Side-chain swaps in a minibinder against a Rhizobium aldehyde-activating protein

The starting design is an 80-residue minibinder that lays its third helix across several strands and loops of its target, an aldehyde-activating protein from Rhizobium. All structures and binding effects here are predicted from computer models, not measured.

Target sequence: MTRLATCCCGELSATTNGPPAMVALCNCRSCQRRTGSAFGVAVLFNSENVQCAGEAKGYTRAGDSGHDVTFNFCPGCGTTVYWMPDAYPGFTAVGLGCFEDPSGLEPETVVYGRLQHPWVKLQAG

Starting binder sequence: GREYELNLVYRNKEGLIVEATIKYDEEKESQEEIKQKIAKFFREYKKEFSKEDMIEALEEVFGDMYDFWIFLFVLKEAFQ

Predicted structure:
């Protein structure tokens, strides 16, 4: 199955092939800040199954493990579409909200549940 | 080399605190070797801890999920 994920303006995109290796919902503060939302949902693929198109700008942060993560965002509209965590090379994460058709991409793992906002009710995990 | 030491602290099913340590060196071990070391650790301890307990322990060590992706992958496979 091939899926298309895009930024808000459509100029940055990621095309994915086959099923994801993992879908994770994260309540950590970094995921909340990055998305500007109550939580983030990352859809992780083997990088050989992801083809990116359009211009991206990178923002790199260092993690507690000493590994960097570079988030690729559209310079025109600001949407972060994909990122590659250096701590596990060979994998590319795509933001769930960027997919045109996210059906079947349900979170199988929920992390940092203690930081979940009290008004959120989840059926995932 | 690039060496890492993780000390995970768990509360087991009987309520006792258990400490477990994983060490690896990214310049001396391949990604597959590191995955197998972590997998052996999780399989050994899953008799005493649930998947959720191990996730919580990782959450106490790392500030966000971006730093522990490899553990999540291996944990998923160990508990399948």

Along that helix, binder M65, Y66, F68, W69, I70, L72 and F73 meet a largely nonpolar target surface that includes M22, L44, W83, Y88 and V111. Binder E59, D67 and K76 form salt bridges with target R114, R61 and E108, respectively. Each mutant carries swaps in the binder and is compared with the template, the best design so far.

Problem. Would you expect Y10F+E59D to destabilise the binder–target complex?

Solution. No, the complex is likely stabilised greatly, and this mutant becomes the template. In the second helix, the shorter D59 leaves target V111, keeps its links to target Y112 and R114, and adds a backbone hydrogen bond to R114. Binder position 10, in the first strand, has no lasting target contact with either ring. The swaps come together, so neither can take the credit alone.

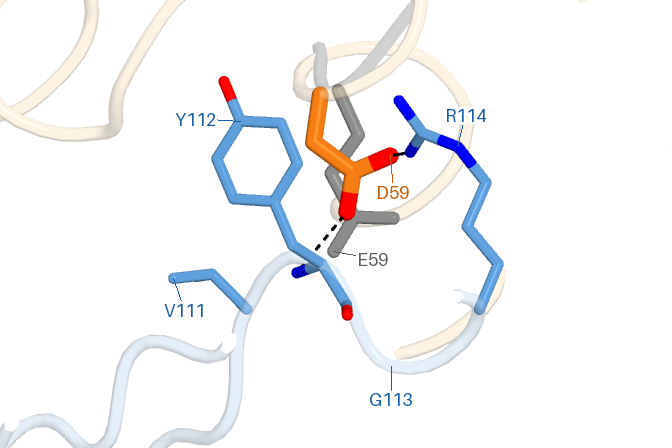
E59D beside target V111, Y112 and R114, with the old side chain gray, the new one orange and target residues blue. Only one of the repeated predictions is pictured each time, with dashes for its possible hydrogen bonds; some don't hold up in repeat predictions, and the text doesn't count them.

Problem. Is the effect of D59W+I70F on affinity positive, negative, or null?

Solution. Strongly negative, by prediction. Bulky rings replace the acid paired with target R114 and the isoleucine resting on target Y88. Lost charge and crowding are plausible causes, but the mutant cannot be placed reliably enough to tell.

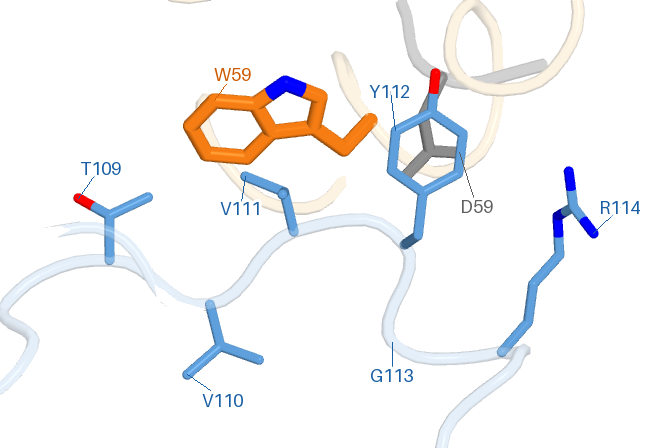
D59W with target residues T109 to R114.

Problem. Does D67Y compromise recognition of the target?

Solution. Yes, predicted recognition is compromised. Binder D67 pairs with target R61 and hydrogen-bonds to the target loop at D64 and S65. Tyrosine gives up these links to lie against target H67 and A87, suggesting that a small polar group fits this loop better.

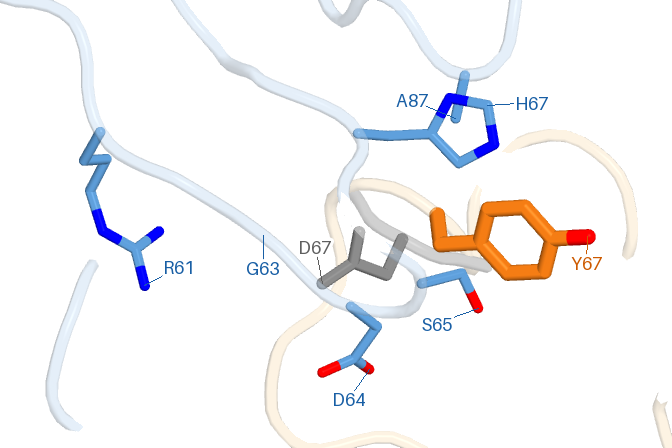
D67Y among target R61, D64, S65, H67 and A87.

Problem. Would you expect D59F+D67S to destabilise the complex?

Solution. Yes, it is likely destabilised severely. The swaps remove the acids facing target R114 and R61. No dependable bound arrangement emerges, so contacts cannot apportion the loss.

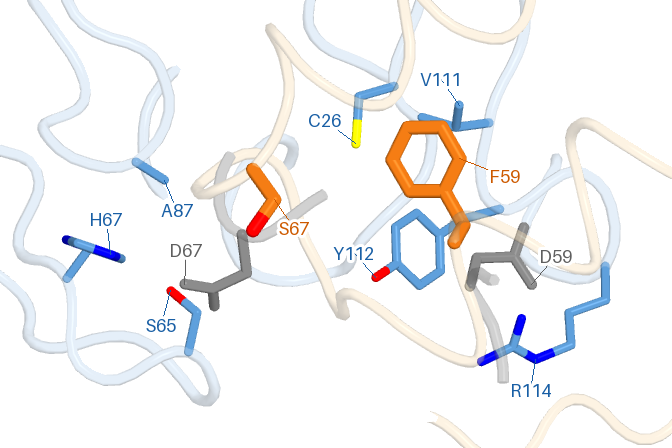
D59F+D67S laid onto the template's pose, near target S65, H67, Y112 and R114.

Problem. Is the effect of Y66S on affinity positive, negative, or null?

Solution. Essentially null in the model, so the template stays. Serine keeps contact with target V69 and P85 but loses the tyrosine's contacts with target F71 and W83, including a hydrogen bond. The contacts do not explain why this costs so little.

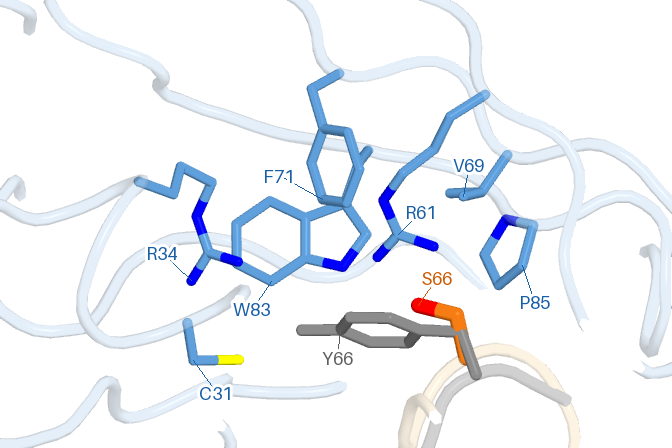
Y66S with target V69, F71, W83 and P85.

Problem. Does D59E+E60Q compromise recognition?

Solution. No, predicted recognition is about the same, and neither swap is kept. Glutamate preserves the salt bridge to target R114 and the hydrogen bond to the backbone of target Y112, while binder position 60 only grazes R114 before and after. Either acid seems to serve at 59, which cautions against crediting the earlier gain to E59D alone.

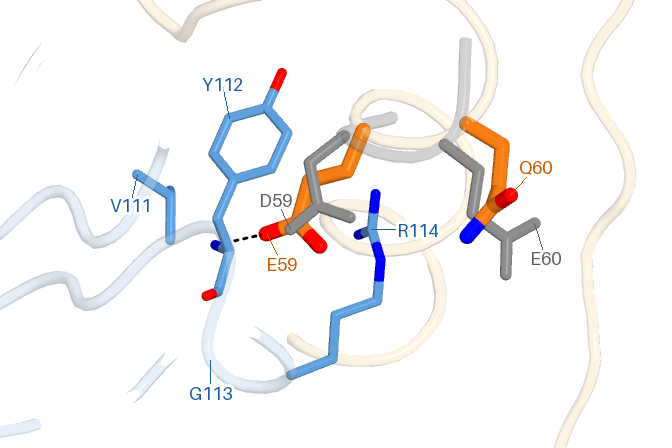
D59E+E60Q beside target V111 to R114.

Problem. Would you expect F62Y to destabilise the complex?

Solution. No, stability likely stays the same. This binder loop residue hydrogen-bonds to target Y112 through its backbone, which either side chain allows. Tyrosine adds contact with target D64 and S65 without evident benefit, and the template keeps F62.

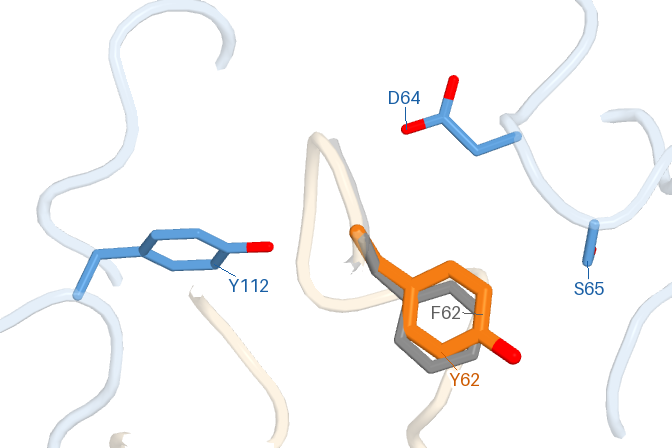
F62Y near target D64, S65 and Y112.

Problem. Is the effect of I70Y on affinity positive, negative, or null?

Solution. The predicted effect is negative. Both residues rest on target Y88, but in the mutant binder D59 loses its salt bridge to target R114, and binder Y66 its hydrogen bond to target W83. The larger ring may shift how the binder sits.

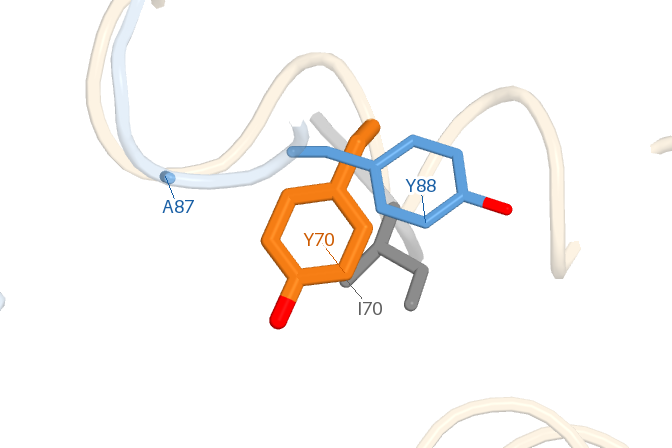
I70Y beside target A87 and Y88.

Problem. Does D59N compromise recognition?

Solution. Yes, modelled recognition suffers. Asparagine resembles aspartate in size but is neutral. It still touches target Y112, yet loses the hydrogen bond there and both links to target R114. Binder E56 pairs with that arginine instead, apparently without making up the loss. This single swap suggests that negative charge matters at 59.

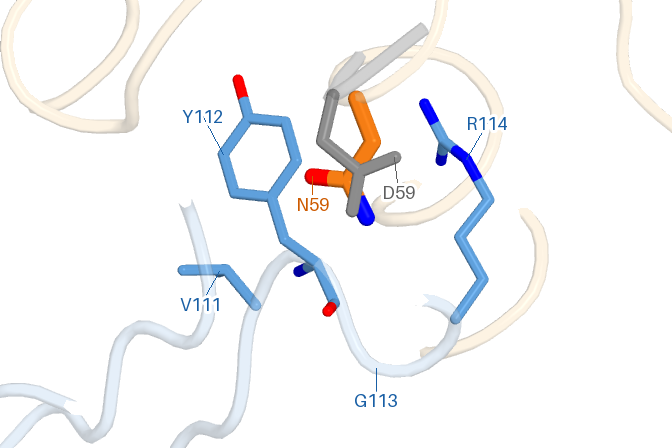
D59N with target V111 to R114.

Problem. Would you expect F73Y+K76L to destabilise the complex?

Solution. Yes, it is likely destabilised. With a hydroxyl added, the ring at 73 keeps target A21 and M22 but leaves L44, Y88 and F91. Leucine at 76 cannot reproduce lysine's salt bridge to target E108 or its hydrogen bond to the backbone of target A21. Either loss could be responsible.

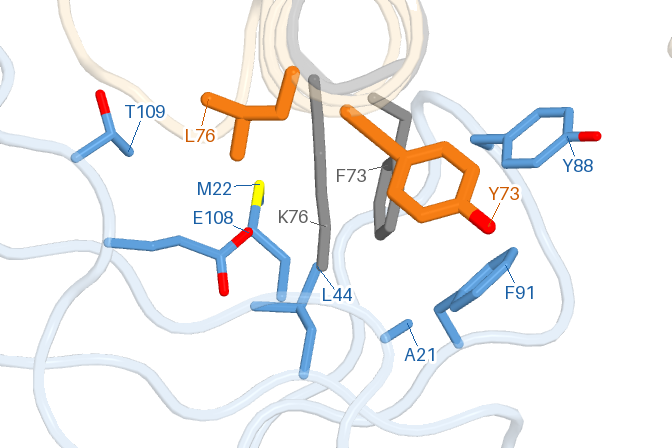
F73Y+K76L among target A21, M22, L44, Y88, F91 and E108.

Problem. Is the effect of E26D on affinity positive, negative, or null?

Solution. Likely null, and the template is unchanged. Binder E26 reaches from a loop to hydrogen-bond with target H67, which the shorter aspartate only brushes. That bond appears dispensable.

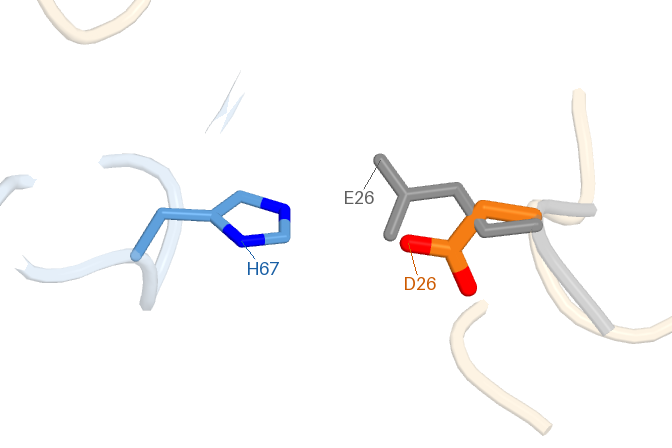
E26D and target H67.

Problem. Does D59A+F68W compromise recognition?

Solution. Yes, predicted recognition falls sharply. Alanine removes the charge facing target R114, while tryptophan enlarges a ring that lies against target V111 and Y112. The result agrees with D59N, but with no trustworthy bound model the tryptophan's share is unknown.

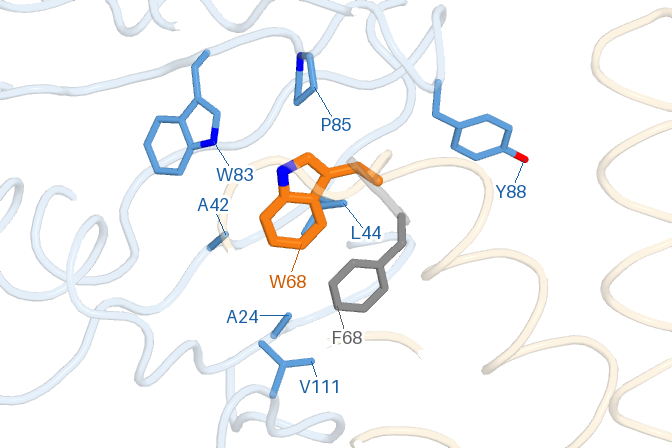
F68W laid onto the template's pose, with target A24, L44, W83, Y88 and V111.

Problem. Would you expect W69L to destabilise the complex?

Solution. No, the complex is likely stabilised, and W69L joins Y10F+E59D in the template. Leucine keeps the contacts with target L44 and Y88 and gives up P85. A smaller nonpolar residue that favours helices may settle here more easily. The contacts alone do not explain the gain, since others also disappear, including the salt bridge from binder D67 to target R61.

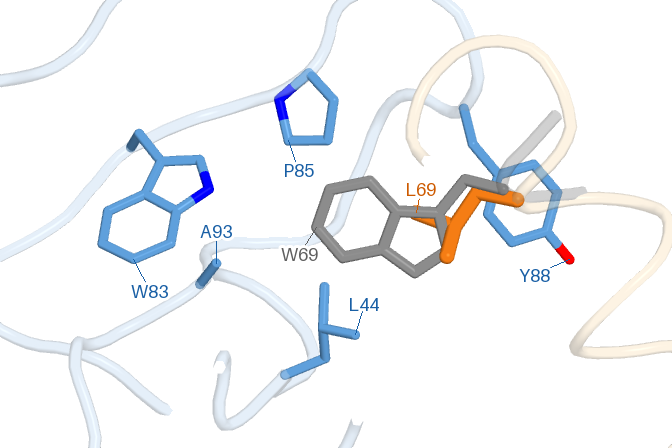
W69L among target L44, W83, P85 and Y88.

Problem. Is the effect of F68R+L72M on affinity positive, negative, or null?

Solution. About null, by prediction, so neither swap is carried forward. Arginine lies against target V111 and Y112 as phenylalanine does, perhaps using its long hydrocarbon stem. Methionine at 72 stays nonpolar and retains target M22 and V111, though not T109.

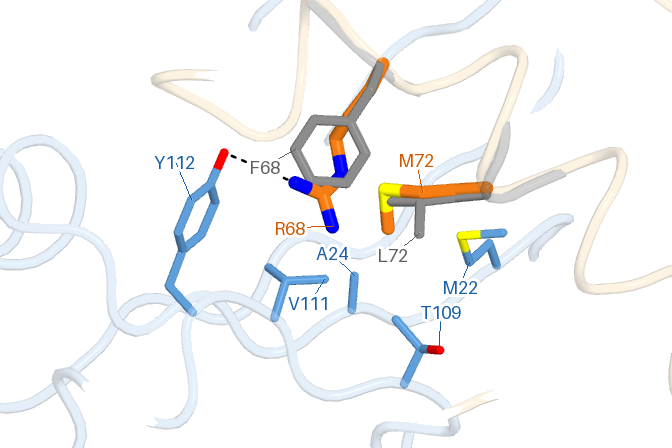
F68R+L72M near target M22, T109, V111 and Y112.

Problem. Does F68M compromise recognition?

Solution. No, recognition is expected to be unaffected, and the template stands. Methionine keeps contact with target Y112 while losing V111. Together with the previous mutant, this suggests that position 68 does not need an aromatic ring.

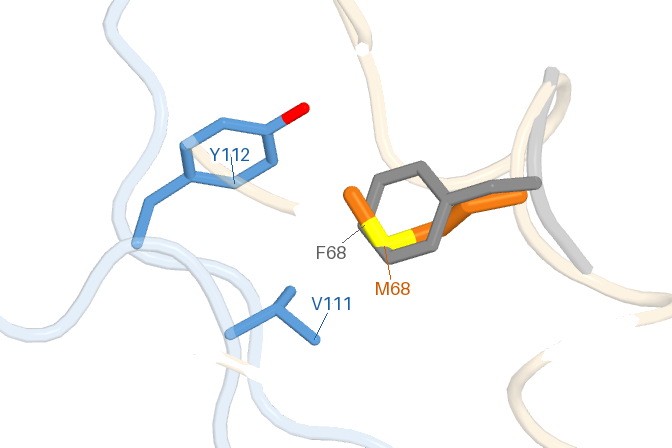
F68M beside target V111 and Y112.

Problem. Would you expect E26T+I55Y to destabilise the complex?

Solution. Yes, it is likely destabilised. Threonine loses the hydrogen bond to target H67, and position 55, in the binder's second helix, trades contact with target V111 for T109. Because E26D loses the same bond at little cost, the bulky tyrosine is the likelier cause, though it is not tested alone.

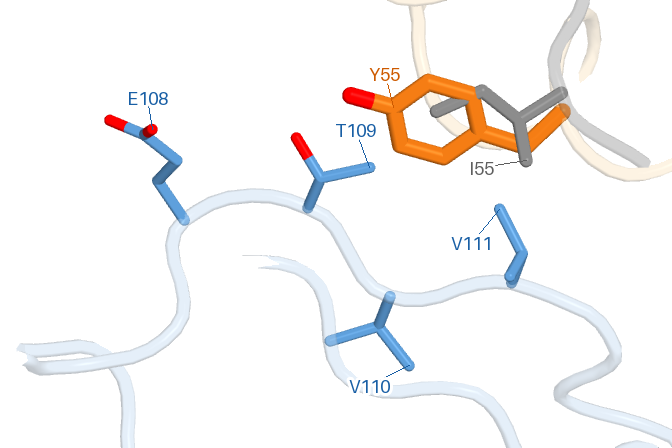
I55Y with target E108 to V111.

Problem. Is the effect of D59E+M65E on affinity positive, negative, or null?

Solution. The predicted effect is strongly negative. Binder E59 still engages target Y112 and R114. At 65, a charge replaces a methionine nestled against target A24, C26 and V111, and the A24 contact is lost. Since D59E is tolerated alongside E60Q, the probable cost is stripping water from E65 in a nonpolar site.

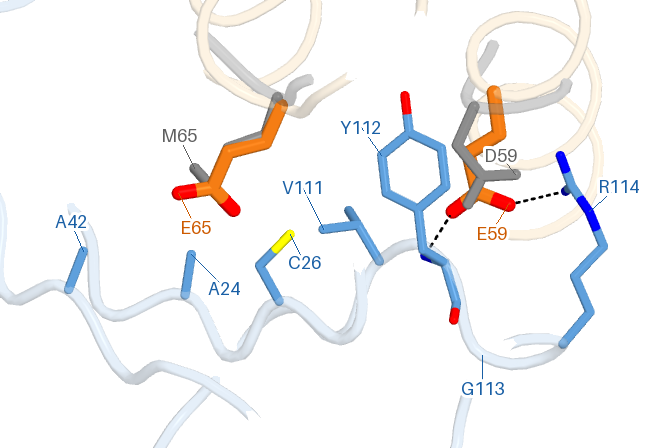
D59E+M65E among target A24, C26, V111, Y112 and R114.

Problem. Does D67A+F73V compromise recognition?

Solution. Yes, computed recognition is compromised. Alanine forfeits the hydrogen bonds to target D64 and S65. Valine reaches only target Y88, whereas phenylalanine also covers A21, M22 and F91. The polar and nonpolar losses cannot be separated here.

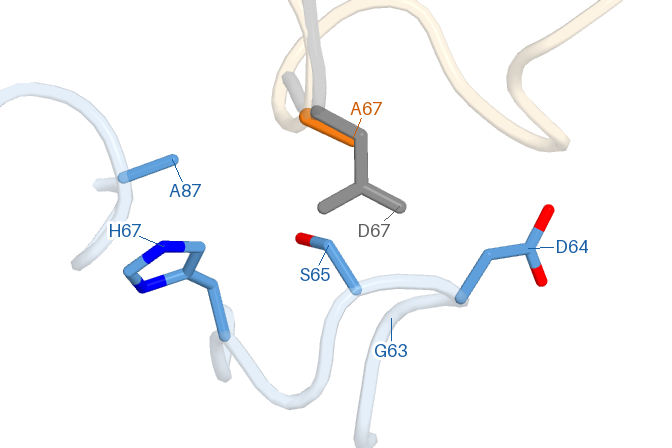
D67A near target G63, D64, S65 and A87.

The best design overall is Y10F+E59D+W69L, predicted to bind far better than the start, with a confidently modelled interface.

Final binder sequence: GREYELNLVFRNKEGLIVEATIKYDEEKESQEEIKQKIAKFFREYKKEFSKEDMIEALDEVFGDMYDFLIFLFVLKEAFQ

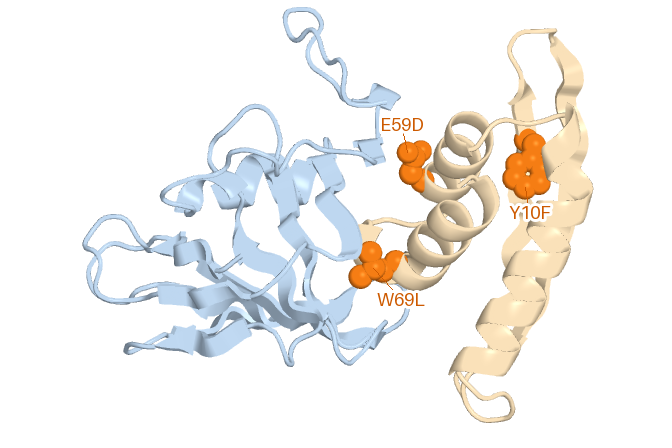
The whole final complex, with the target pale blue, the binder pale orange and the side chains that differ from the start as orange spheres.

For this target, the predictions favour a nonpolar helix face flanked by polar anchors. The clearest anchor is an acid at binder position 59, facing target Y112 and R114. Binder D67 is also favoured, probably for its hydrogen bonds to the target loop around S65 more than for a salt bridge. On the nonpolar face, leucine is preferred to tryptophan at 69, and isoleucine to tyrosine at 70. Paired swaps suggest, less firmly, keeping binder I55, M65 and F73 nonpolar and near their present size, and K76 positive opposite target E108. Binder F10 is retained, though its separate role is unknown.

Binder positions 26, 60, 62, 66, 68 and 72 each accept at least one alternative with little predicted change. The models argue against neutralising 59, placing tyrosine at 67 or 70 and, probably, putting a charge at 65 or a large ring at 55.